The target was a DsrE family protein from Thermococcaceae.

Target sequence: MVKALVIISSEDEKALVGFMWATNALKYKWVEDVEVILFGPIERNIAEGDRKFLQWIEKLRELGKLPLSCKRIAEDGGFAVKLEKYTRVEYVGKIIADYLEKGYVPMTF

Starting nanobody (numbered sequentially, not by an antibody scheme): EVQLVESGGGVVQPGRSLRLSCAASGFTFRNYSMHWVRQAPGKGLEWIGNIFNPRNIEYNPSLKSLVTISRDDSTNTLYLQMNSLRAEDTAIYYCARDSLLGSSYLDSLDYWGKGTLVTVSS

Structure prediction before any mutation:
């Protein structure tokens, strides 16, 4: 069975599709596992409390999969503390590589 | 099922310190911000603060110098350290779990413990 690494970067409808697919794939067990990483412009929107994204993060958290956000982008933008209210915040470079080594298939939105 | 159980309350003399605990079960504790709230006799709810991790802790500005919030994710336990207690700190103290969708700190709390009573009296 496939293990998916869903990387969500955009701040528009593509991001919502990524959240929807990740949530449904976990809920209906379409794949063995899903991990969600927020990596790009979307991170500021989430730090600012954008409810359309927060609703999906809540659903993922209830499924045990709180998304992981990139700490570097959040630090450079000055919003890392705010972002930690909603997601785990870490340096994701090596974490992405570790998931790829474990056979996770990357999907970007 | 989500359960939150506070403990450590009781009668304490003014000027003393007290540590409250909240045992959590039924959810992935490390993924949630956790809150402390208190209610003094005859008063409304007063938000004390929240914690997600050691680098993301928020306090009610009026209580910031009096309290410290911490957590232990390995034991699923939330803590409230209170120092230099005064009679006005007499209250029922609640722990509560964060929901991301509330419009205020109190509105964001989806599950509450039953509370533990702290009485500050000589």
């Amino acid at each position: 069975m496939v293990k998916a690494l869903v990387i969500i970067s955009s701040e528009d409808e593509k991001a919502l599709v990524g959240f929807m697919w990740a949530t449904n794939a976990l809920k209906y067990k379409w794949v063995e596992d899903v991990e969600v990483i927020l990596f790009g412009p979307i991170e500021r929107n989430i730090a600012e409390g954008d409810r359309k994204f927060l609703q999906w993060i809540e659903k993922l958290r209830e499924l045990g999969k709180l998304p992981l956000s990139c700490k570097r982008i959040a630090e450079d933008g000055g919003f890392a503390v705010k972002l930690e209210k909603y997601t785990r915040v870490e340096y994701v470079g090596k974490i992405i590589a570790d998931y790829l080594e474990k056979g996770y298939v990357p999907m970007t939105f | 099922e989500v359960q939150l159980v506070e403990s450590g309350g009781g009668v304490v003399q003014p000027g003393r310190s007290l540590r409250l605990s909240c045992a959590a079960s039924g959810f992935t504790f490390r993924n949630y911000s956790m809150h402390w709230v208190r209610q003094a006799p005859g008063k409304g709810l007063e938000w004390i603060g929240n914690i997600f991790n050691p680098r993301n802790i928020e306090y009610n500005p009026s209580l910031k110098s009096l309290v410290t919030i911490s957590r232990d994710d390995s034991t699923n336990t939330l803590y409230l350290q209170m120092n230099s207690l005064r009679a006005e700190d007499t209250a029922i103290y609640y722990c509560a779990r964060d929901s991301l969708l509330g419009s205020s700190y109190l509105d964001s709390l989806d599950y509450w413990g039953k509370g533990t009573l702290v009485t500050v009296s000589s």

All structures and effects below came from computation, and none was measured by experiment.

## Mutant 1

After L100->Y and L101->T in CDR3, the binder was predicted to hold the target far more loosely than the starting design did. L100 had rested against target I57, E58, R61 and Y86, and L101 against target L54 and Q55. The mutant could not be placed reliably. Tyrosine may have been too bulky, or threonine too short and polar, for this helical surface.

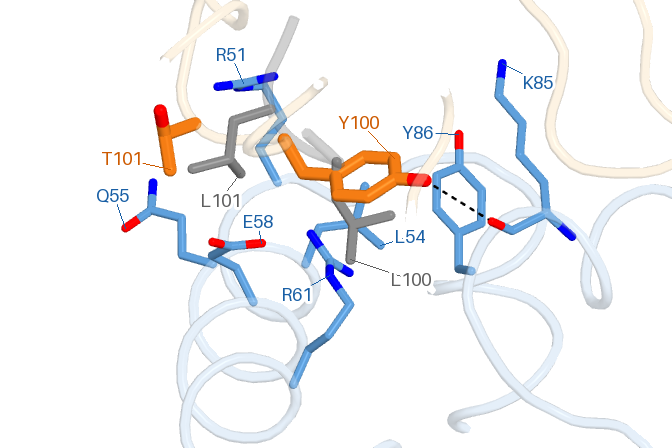
L100->Y and L101->T near target L54, Q55, E58, R61 and Y86, with old side chains gray, new ones orange and target residues blue. These views use one predicted model apiece and draw its polar contacts as dashes; the text counts only contacts that most of the models share.

## Mutant 2

As a variant of the starting design, R30->W with N31->W in CDR1 was a weaker predicted binder. R30 had sat near the like-charged target R88, while N31 had hydrogen-bonded to target R61 and R88 and touched L66. No dependable pose emerged, but two large rings plausibly cost more than any relief of repulsion gained.

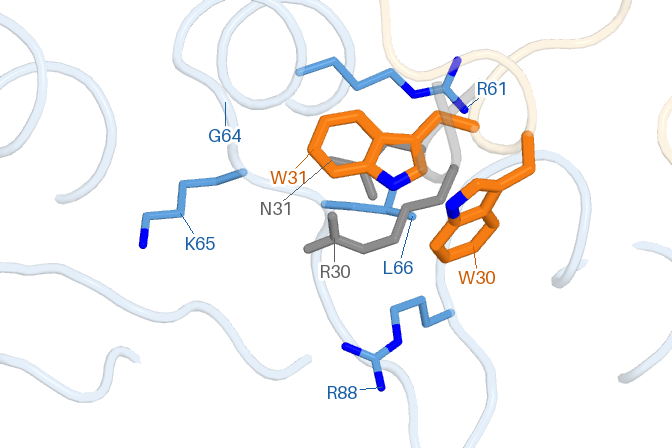
R30->W and N31->W beside target R61, L66 and R88.

## Mutant 3

The S103->K and D110->P changes in CDR3 seemed to help predicted binding, and this mutant became the current lead. S103 had made no lasting contact, whereas K103 lay against target R51 despite their shared positive charge. Position 110 had no stable contact before or after. Binder D98 traded a backbone hydrogen bond to target R61 for a salt bridge. Proline may have favorably restrained the loop, but neither change was tested alone.

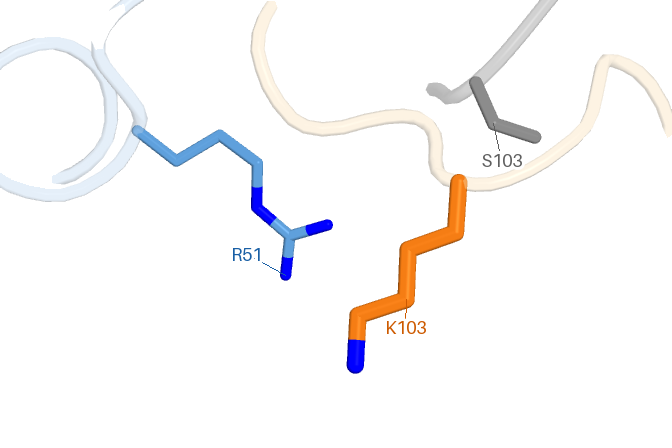
S103->K beside target R51.

## Mutant 4

Computed binding strength for the N31->I, Y32->K variant seemed far lower than for the current lead. Both CDR1 residues had leaned on target R61, with N31 also touching target L66. The mutant's placement was uncertain. Lysine next to an arginine could have been repulsive, and branched isoleucine may have fitted poorly.

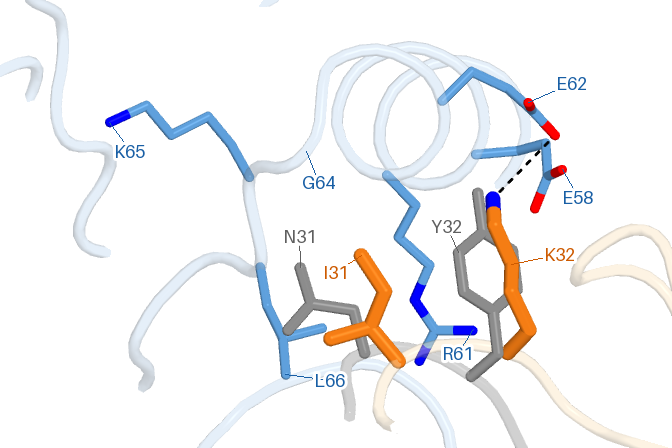
N31->I and Y32->K near target R61, E62 and L66.

## Mutant 5

After F52->R in CDR2 and S99->F in CDR3, the modelled binder held on far more loosely than the current lead did. F52 had only grazed target L66, E84 and T87, as S99 had target E58 and R61. Such light contacts did not explain the large loss, and there was no trustworthy new pose in which to check for crowding.

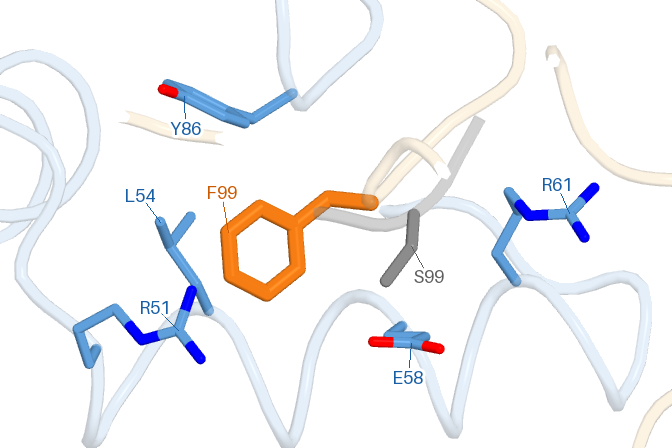
S99->F near target E58, R61 and Y86.

## Mutant 6

As a variant of the current lead, F52->L with K103->E was predicted to be about as effective a binder, and it was not kept. L52 settled against target K85, replacing the phenylalanine's glancing contacts. E103 lost contact with target R51, and binder D98 lost its salt bridge to target R61. Gains and losses may have cancelled, or these contacts may have mattered little.

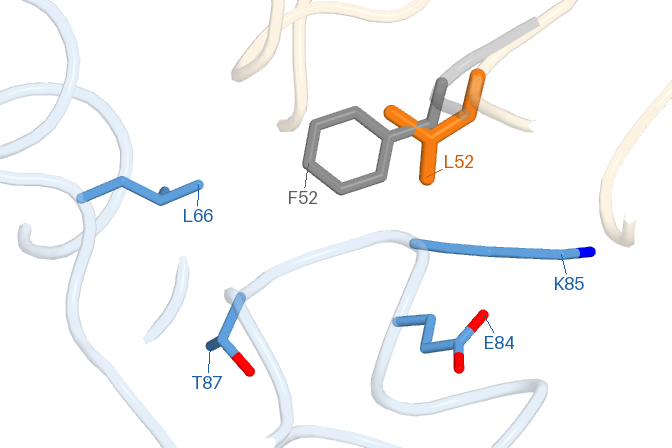
F52->L among target L66, E84, K85 and T87.

## Mutant 7

The Y32->T and R55->Q changes seemed to hurt predicted binding badly relative to the current lead. Y32 had lain against target R61, and R55 in CDR2 had formed a salt bridge with target E84. No reliable pose was found. Threonine offers no aromatic face to an arginine and glutamine no charge to a glutamate, so either could have been responsible.

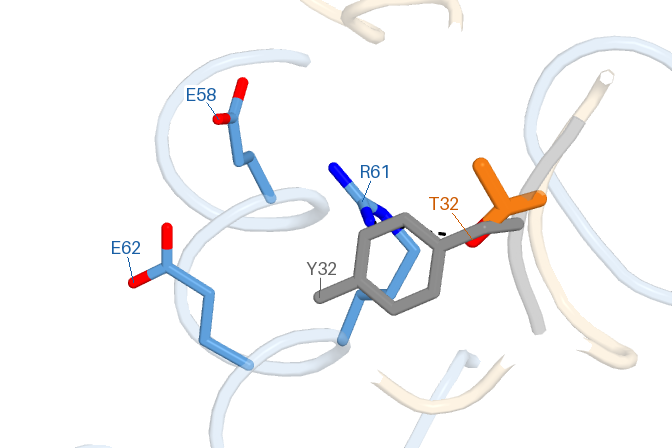
Y32->T near target E58, R61 and E62.

## Mutant 8

Modelled binding strength for the R97->S, L100->I variant seemed lower than for the current lead. At the base of CDR3, serine gave up the salt bridge from R97 to target E62. I100 kept all the leucine's contacts and also reached target L54. The lost charge pair therefore looked the likelier cause, although the changes were not separated.

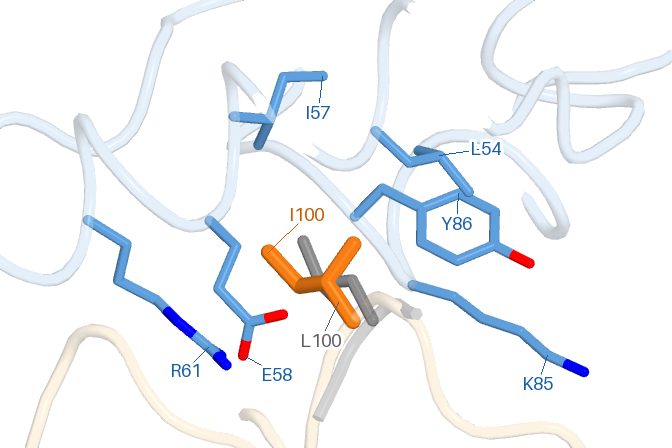
L100->I among target L54, I57, E58, R61 and Y86.

## Mutant 9

After N56->K and D98->Q, the binder was expected to grip the target more loosely than the current lead did. In CDR2, N56 had brushed target V81, E84 and K85, and K56 still brushed V81 and E84. Q98 made a backbone hydrogen bond to target R61 in place of the salt bridge. Binder R55 also lost its bridge to target E84, perhaps disturbed by the new positive charge next door.

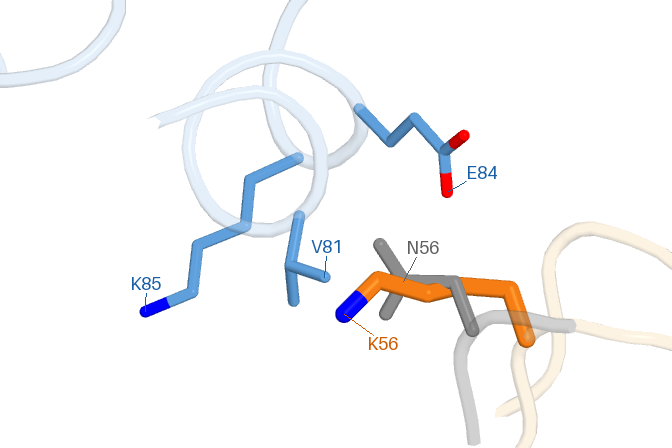
N56->K near target V81, E84 and K85.

## Mutant 10

As a variant of the current lead, N56->L with R97->G was a far weaker binder in the prediction. L56 made firmer contact with target E84 than asparagine had, but G97 lost the salt bridge to target E62, and binder D98 lost its own to target R61. As in mutant 8, removing R97 was the probable cost, and glycine may also have loosened CDR3.

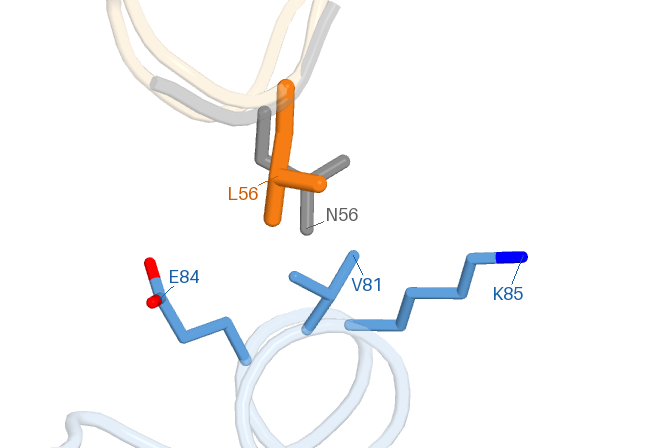
N56->L near target V81, E84 and K85.

## Mutant 11

The S33->G change in CDR1 and G102->S in CDR3 together seemed to improve predicted binding, and both joined K103 and P110 in the current lead. G33 gave up a faint contact with target R61, while S102 gained one with target R51.

The larger shifts were in CDR2, where binder F52 settled on target K85, N53 hydrogen-bonded to target E84, and R55 rested on target V81. Moving a flexible glycine between loops may have let the binder seat better. The bridge from binder D98 to target R61 disappeared, suggesting it was dispensable.

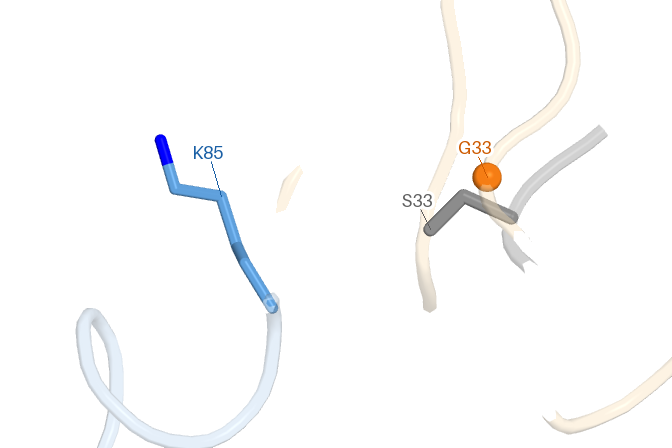
S33->G shown with target K85.

## Mutant 12

Predicted binding strength for the F52->E, N56->F variant seemed far below that of the current lead. Both original residues had lain against target K85, and N56 had hydrogen-bonded to the backbone of target V81. The new pose was unresolved. Phenylalanine's side chain cannot make that bond, and glutamate may have been repelled by target E84.

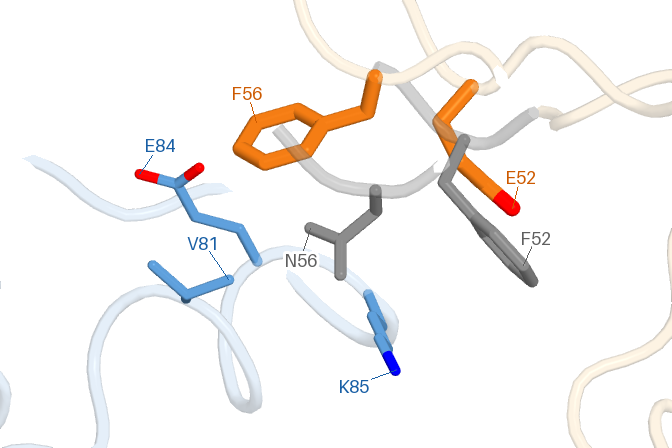
F52->E and N56->F near target V81, E84 and K85.

## Mutant 13

After Y32->E and N53->R, the computed hold on the target was far looser than the current lead's. Y32 had contacted target R61, and N53 had hydrogen-bonded to target E84. Each new charge was opposite to its old partner's, yet no convincing pose formed. Shape may have mattered more than charge at one or both sites.

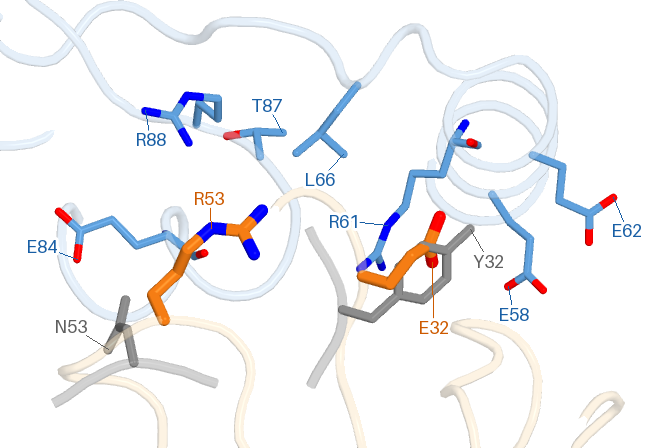
Y32->E and N53->R near target R61, E62, E84 and R88.

## Mutant 14

As a variant of the current lead, N53->Y with K103->Y was predicted to be a much weaker binder. Y53 lay against target R88 instead of bonding to E84, and Y103 lost the lysine's slight touch on target R51. Binder Y32 gained a hydrogen bond to the backbone of target E62, and binder R30 left target R88. However, binder N31 and R55 lost their packing on target R61 and V81, respectively. The added bulk may have shifted the whole binder.

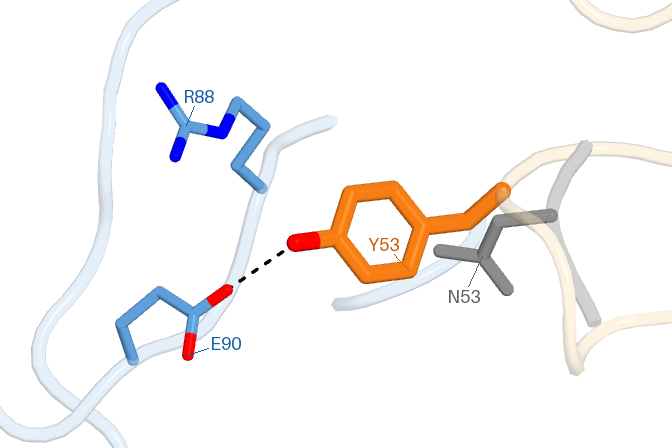
N53->Y near target R88 and E90, with the old binder laid onto the new pose.

## Mutant 15

The R55->F and L101->N changes seemed to hurt modelled binding severely compared with the current lead. F55 lost both the salt bridge to target E84 and the contact with V81. N101 kept the backbone hydrogen bond to target R51 but exchanged packing on R51, L54 and Q55 for target E58. The binder's own E58 gained a salt bridge to target K85, apparently too little to offset the lost charge pair and nonpolar surface.

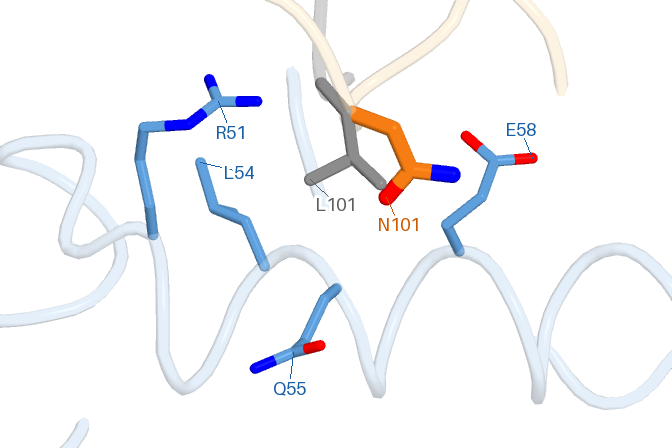
L101->N among target R51, L54, Q55 and E58.

## Mutant 16

Expected binding strength for the Y32->G, D98->I variant seemed far lower than for the current lead. Y32 had rested on target R61, which binder D98 only skimmed, and the mutant could not be positioned with confidence. Loss of the ring was a plausible cause, since every mutant replacing Y32 fared far worse, though always alongside another change.

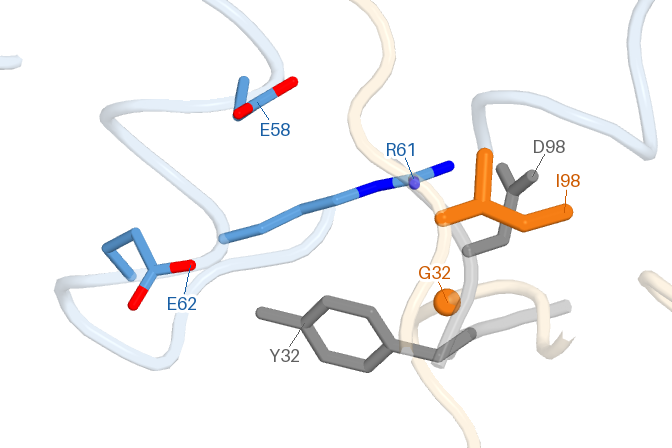
Y32->G and D98->I near target E58, R61 and E62.

## Final design

The best design was mutant 11, carrying S33->G, G102->S, S103->K and D110->P. It was predicted to bind far better than the starting nanobody, with moderate confidence in the modelled interface.

Final sequence: EVQLVESGGGVVQPGRSLRLSCAASGFTFRNYGMHWVRQAPGKGLEWIGNIFNPRNIEYNPSLKSLVTISRDDSTNTLYLQMNSLRAEDTAIYYCARDSLLSKSYLDSLPYWGKGTLVTVSS

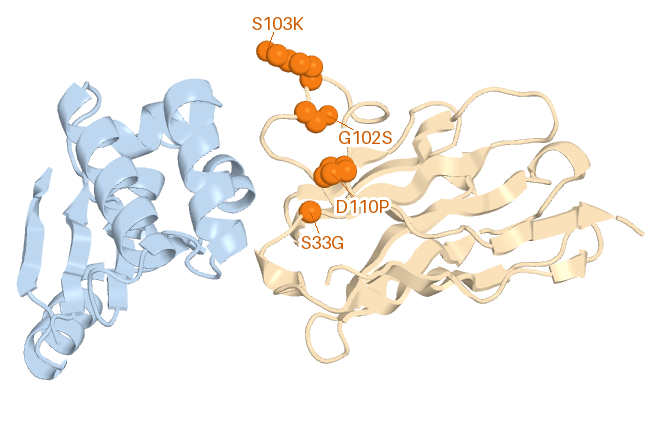
The final complex, with the target pale blue, the binder pale orange and side chains that differ from the start as orange spheres.

Because changes came in pairs, preferences at single positions remained inferences. The predictions favored aliphatic side chains at binder 100 and 101, against the target helix from R51 to R61 and nearby Y86. They favored compact, polar N31 and aromatic Y32 around target R61, and arginines at binder 55 and 97 to pair with target E84 and E62. In CDR2 they also favored small hydrogen-bonding residues at 53 and 56, facing target E84 and V81, and a hydrophobic residue at 52 against target K85.

The predictions disfavored removing either arginine or the Y32 ring, putting a charge at 52, making 101 polar, or adding large rings at 31, 53, 56, 99 or 100. The changes they rewarded left these anchors intact and altered loop positions that had made little or no contact with the target.